User: The target is a transposase family protein from Bullifex porci, possibly just one domain of it: MFRKLLNVNTAIFTNMRIETNEKGVSCIYVEAKINKKQANRCPICGRKCPGYEKGSNKVRRWRALDIGELILFIETSQARIYCNDYGVQYPSVPWAYEGSRFTKEFDMTVAWLACQLSKKAVAEFLRIDWETVGRCIARARMILSLT
The starting design is a 74-residue minibinder: SIDDFIEELIEFIEENGMDVEDFEELFEELKETDNPLEQFKIFASHISDDPRFTPEQKAQLIQKFFNFLIEHYN

Computed backbone of the complex, before any changes:
């Protein structure tokens, strides 16, 4: 117990499963738990917020970068919170930008590749829809403009 | 420890008639990082890309490594 007090991890991985999707591609789903100090924070302002609804936990899923040919998802159970400034929200997670269905690394990889390739080429390479590529690029540009 | 897992992996490799030398770069990469998530990505990628394993063996090995990481780092 005392040795874990020196651990600065914001999330831990608790379980994994491998499933084959309808296209025959193997998908890894990794379950994560967020540290209690980082849990229940508004994704916009970062403040800790009270729960909005009792018993309304939902498993949320983010696409991460592929592991070779394997598709990787991160999952966690979340309930909605109420932020005084921004209303009803799902809490932030350490691996994703606000509003994204992708990890931070995935969003930035899309933006980098889009500097080199067409949207269709990026979509084929990452195995996502080309409209999704557009949304990832827009999100990455917004984030980079704030830094 | 990562060394204990590598010993078990070596036994599996030898049981299947494979050359342990083919995996030495994997062993080096796993030892060079102390980040469990990076170790998992390294291992899963190498196993997934190796055509000598059956799909069932790949799933088994990846699951075994994940369970090892959970035991020792979480």
How does it sit on the target?

Reply: It has no reliable placement to begin with. Every structure and outcome here is computed, and none has been checked by experiment.

User: For the first round, is F40Y in the binder a good or bad idea?

Reply: A bad idea; predicted binding drops. The mutation adds a hydroxyl to a ring in the third helix. Neither version settles on the target, so contacts can't explain the loss.

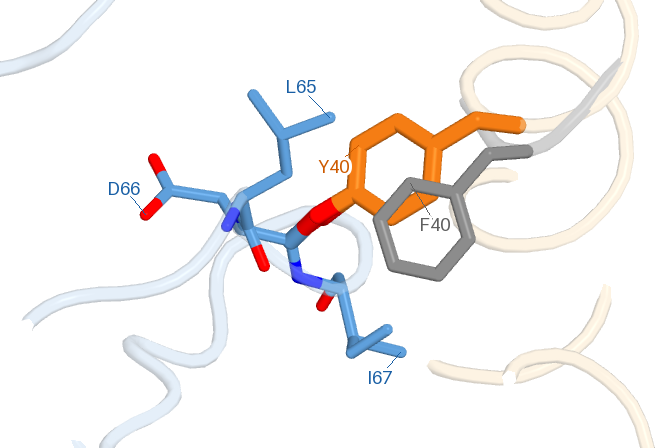
F40Y near target L65, D66 and I67, with the old binder overlaid on the new pose (old side chain gray, new orange, target blue). In every panel, a dashed line is a polar contact in that particular model; the text goes by what most predictions agree on, which may be fewer bonds.

User: Evaluate the effect of F66I on affinity.

Reply: Predicted affinity decreases. A ring in the fourth helix becomes a smaller, branched side chain, and the binder's placement stays uncertain.

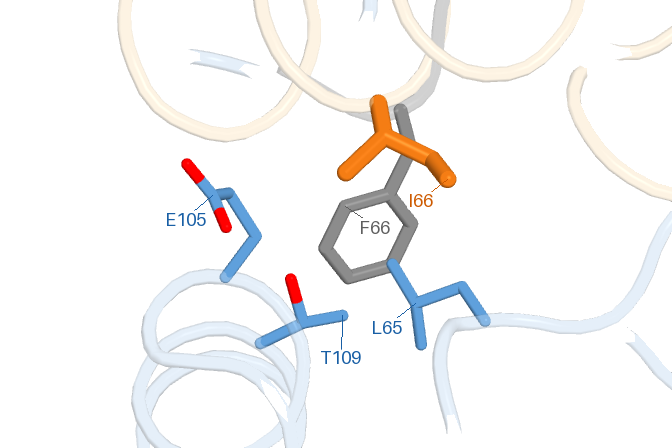
F66I, overlaid, near target L65, E105 and T109.

User: Is binding gained or reduced with S48T?

Reply: Reduced, in the prediction. Threonine adds a methyl group in the third helix, but there is no dependable pose to show why that matters.

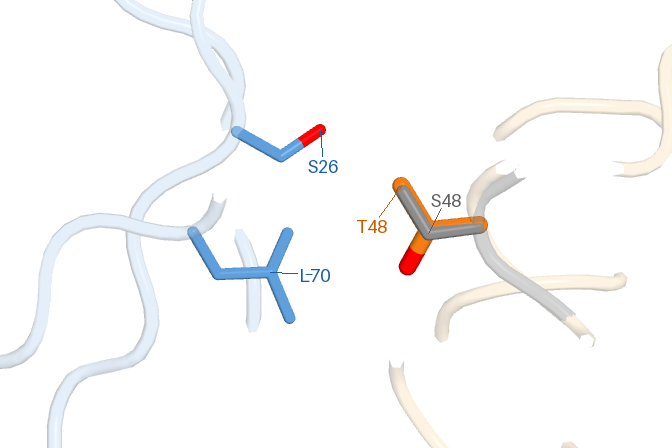
S48T, overlaid, near target S26 and L70.

User: Is the Q63K variant stronger or weaker?

Reply: Neither; predicted binding is about equal. This fourth-helix side chain becomes charged while staying long and polar, and the pose remains unresolved.

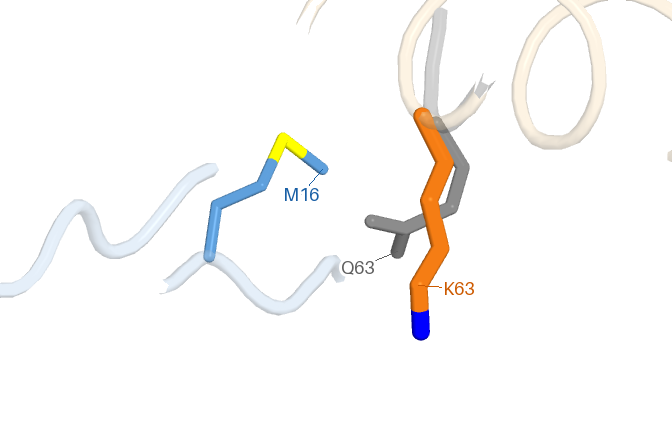
Q63K beside target M16.

User: Tell me whether N74Y leaves binding better or worse.

Reply: Neither; modelled binding looks much the same. An aromatic ring on the binder's terminal residue brings no settled pose.

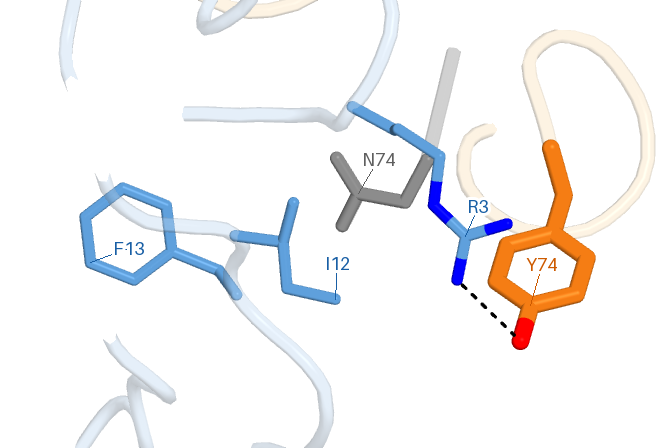
N74Y near target R3, I12 and F13.

User: Would I70V hurt how this binder sticks?

Reply: No, it is predicted to have no real effect. Valine trims one carbon from this fourth-helix position, with no trustworthy contacts before or after. The starting design remains the current lead.

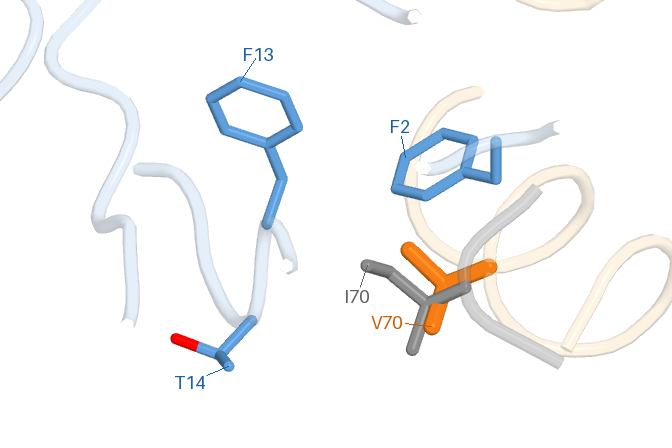
I70V near target F2, F13 and T14.

User: What about P36F: good idea or bad?

Reply: Good idea; predicted affinity rises, and the binder now has a credible pose. F36, early in the third helix, packs against F13 on a target strand. Phenylalanine offers a broader nonpolar face than proline, which may help anchor the binder. P36F becomes the current lead.

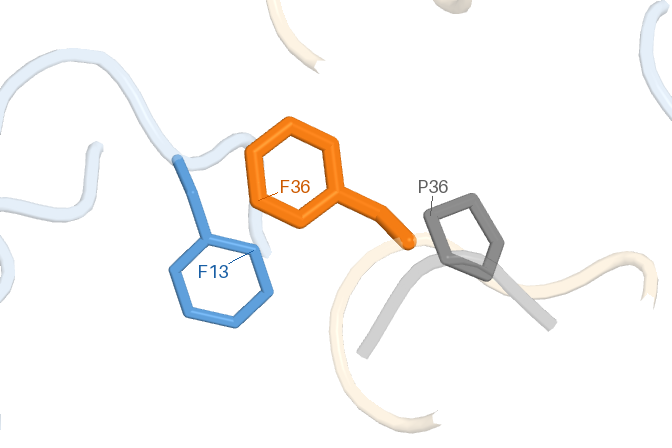
P36F beside target F13.

User: How does F66Q affect that lead's affinity?

Reply: Predicted affinity falls sharply. Binder F66 lies across the target's strand residues T14, N15, M16 and V30, and with glutamine the pose is no longer reliable. Since isoleucine also did worse here, the position seems to need a large, flat ring as well as nonpolar character.

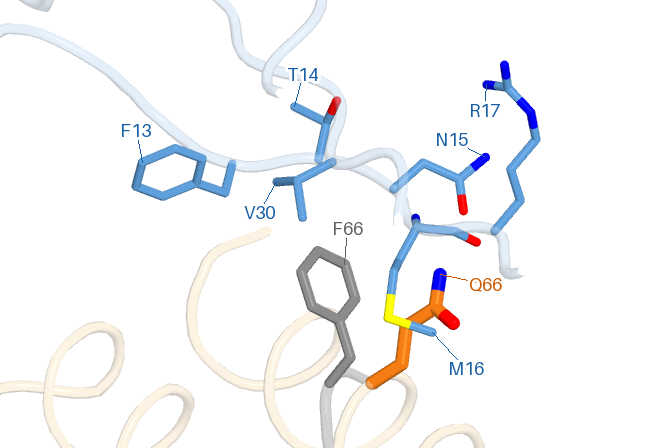
F66Q, overlaid on the earlier pose, with target F13 through R17 and V30.

User: Does I62G gain or lose binding?

Reply: It loses a great deal, by prediction. I62, in the binder's fourth helix, rests against target M16 and I18, and the variant has no clear placement. Glycine removes that hydrophobic packing and may also loosen the helix.

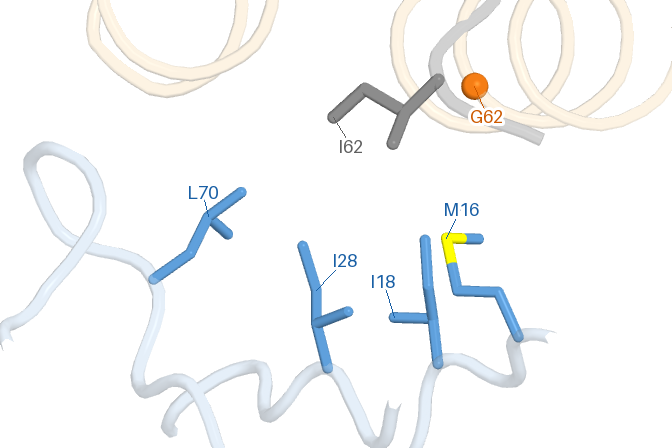
I62G, overlaid on the earlier pose, with target M16, I18, I28 and L70.

User: Pick the word for L37K: stronger or weaker?

Reply: Weaker, as modelled. L37, in the third helix, packs against target F13, whereas lysine forms a salt bridge with target E105. Elsewhere, binder Q63 gains a hydrogen bond to the target's M16 backbone and binder F66 reaches F13, but binder D49 comes close to the like-charged target E69. The lost leucine packing and that repulsion probably outweigh the gains.

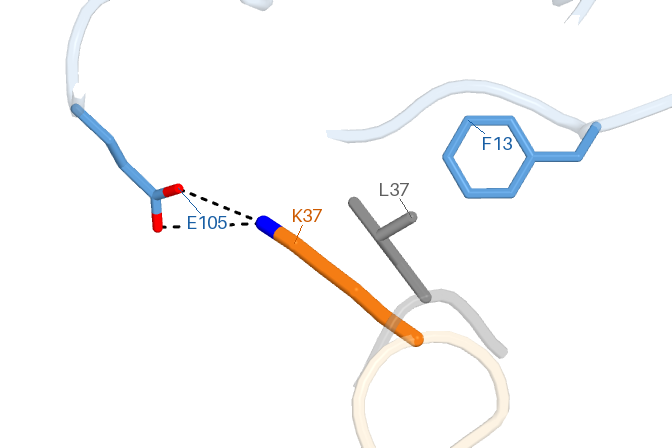
L37K with target F13 and E105.

User: Is Q63L better or worse than the current lead?

Reply: Much worse for predicted binding. Binder Q63 leans on target M16, and with leucine the pose becomes uncertain. Leucine might be expected to suit a methionine neighbor, so that contact alone doesn't explain the result.

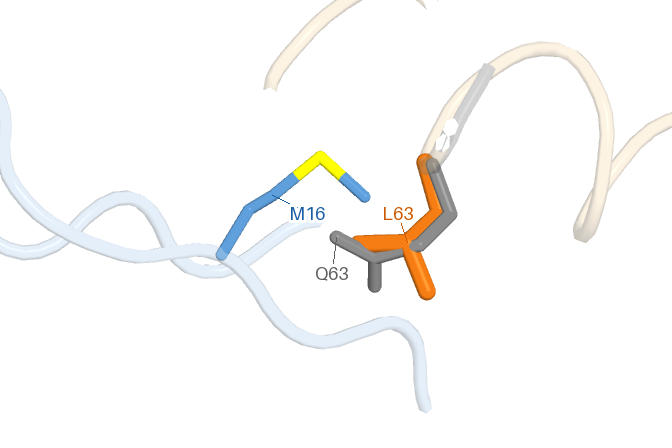
Q63L beside target M16.

User: Would F40M hurt?

Reply: Yes, it is predicted to hurt badly. Binder F40 packs against target M16 and I28, and methionine leaves no convincing pose. A flexible chain, though still hydrophobic, probably fills this spot less well than a rigid ring.

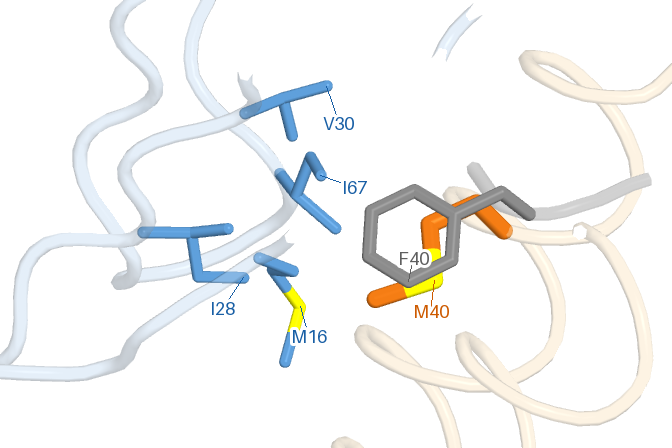
F40M with target M16, I28, V30 and I67.

User: Is Q63I a good or bad idea?

Reply: A bad one; predicted binding drops steeply. The glutamine's contact with target M16 again gives way to an unresolved pose. Both hydrophobic replacements do poorly, while lysine was tolerated in the unsettled starting design, suggesting that this position prefers a long polar side chain.

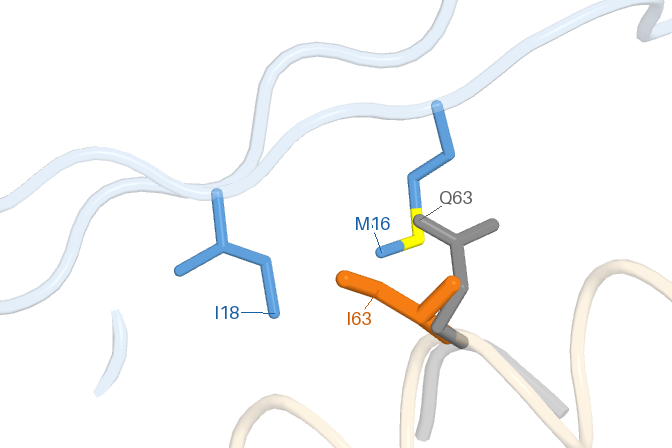
Q63I with target M16 and I18.

User: Evaluate K41R.

Reply: Predicted affinity increases. K41, in the binder's third helix, packs against target I67 and forms a salt bridge with E105. Arginine gives up that bridge, hydrogen-bonds to the backbone of target loop residues L65 and D66, and packs against L65 and I67. Binder E38 also gains contact with target R3. Arginine's broad tip has several hydrogen-bond donors, which likely suit the loop's backbone carbonyls. The current lead is now P36F+K41R.

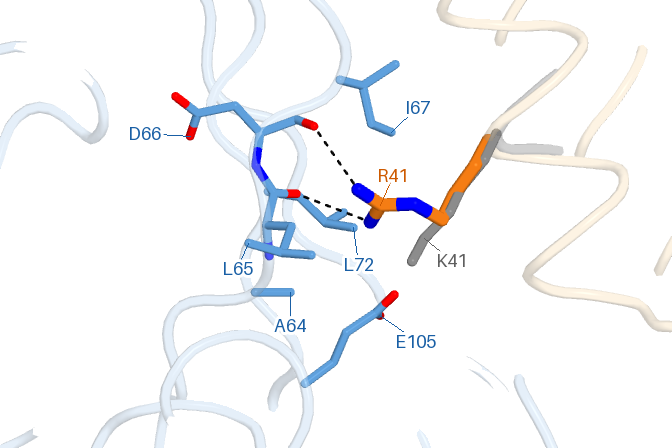
K41R with target A64 through I67, L72 and E105.

User: Is binding gained or reduced with S45T?

Reply: Reduced, according to the prediction. Serine and threonine both only graze target I67 and G68, so the contacts don't account for it. Threonine's branching may fit the third helix less comfortably.

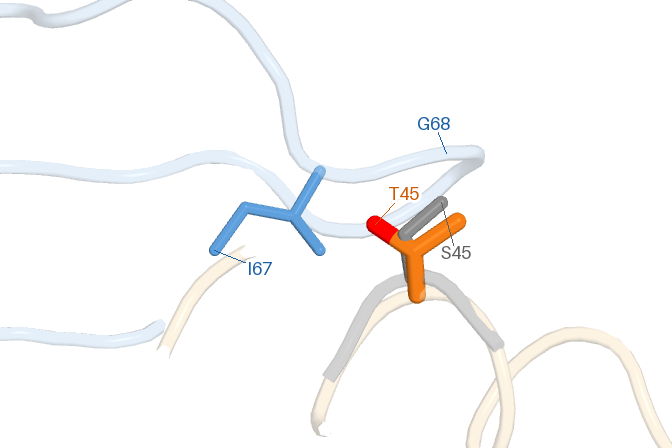
S45T beside target I67 and G68.

User: On this lead, is F40Y stronger or weaker?

Reply: Far weaker in predicted binding. Binder F40 now nestles among target M16, I28 and I67, and tyrosine leaves the placement in doubt. Its hydroxyl plausibly finds neither room nor a partner among those nonpolar side chains, which would also fit its loss in the first round.

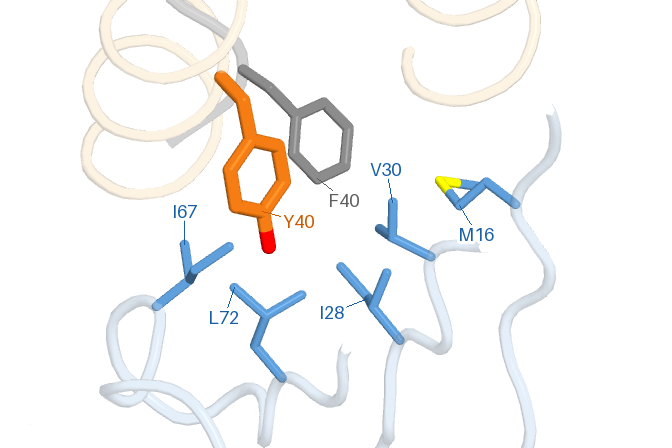
F40Y, overlaid on the earlier pose, with target M16, I28, V30, I67 and L72.

User: Does I70V leave this lead binding better or worse?

Reply: Better, in the prediction. Both isoleucine and valine pack against target T14, and binder F66 gains a contact with T14 in the variant. The smaller side chain may let the fourth helix settle closer. This mutation made no real difference in the starting design, so its benefit seems to depend on an established interface. It is carried forward.

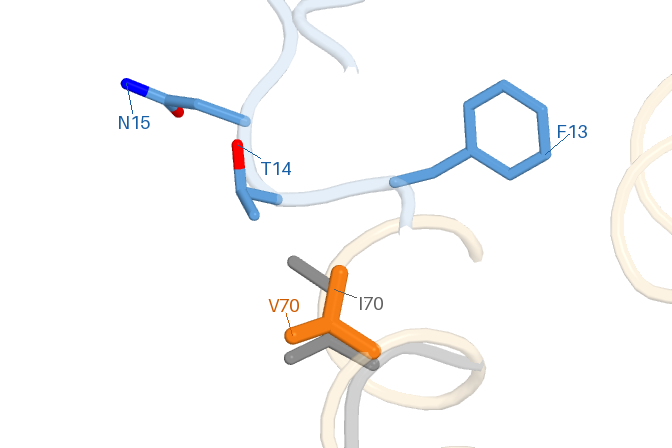
I70V with target F13, T14 and N15.

User: Which design comes out best overall?

Reply: P36F+K41R+I70V, which has a confidently modelled interface and is predicted to bind far better than the start: SIDDFIEELIEFIEENGMDVEDFEELFEELKETDNFLEQFRIFASHISDDPRFTPEQKAQLIQKFFNFLVEHYN

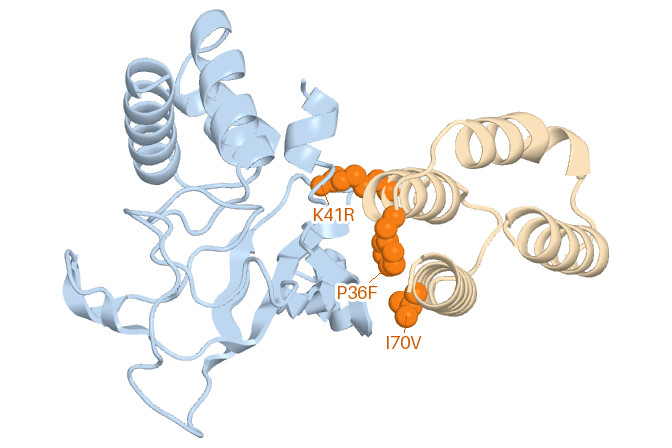
The final complex, with the target pale blue, the binder pale orange and the mutated side chains as orange spheres.

User: So what does this target want from a binder?

Reply: The predictions favor hydrophobic packing from the binder's third and fourth helices onto the target's strands and the loop around I67. Phenylalanine is preferred at binder position 40, against target M16, I28 and I67, and at 66, across T14, N15, M16 and V30. Binder F36 and L37 cover target F13, I62 covers M16 and I18, and a compact valine at 70 suits T14.

At the polar positions, they favor arginine at 41 for the target's L65 and D66 backbone, and glutamine at 63 beside M16. The final model also has binder E38 in a salt bridge with target R3, N35 hydrogen-bonded to N7, and N74 to the F13 backbone, while binder A44 and S48 rest on target I67 and L70. The individual worth of those contacts is not established.

The predictions argue against tyrosine or methionine at binder position 40, isoleucine or glutamine at 66, glycine at 62, leucine or isoleucine at 63, and threonine at 45 or 48. They also disfavor lysine at 37, even though it makes a salt bridge.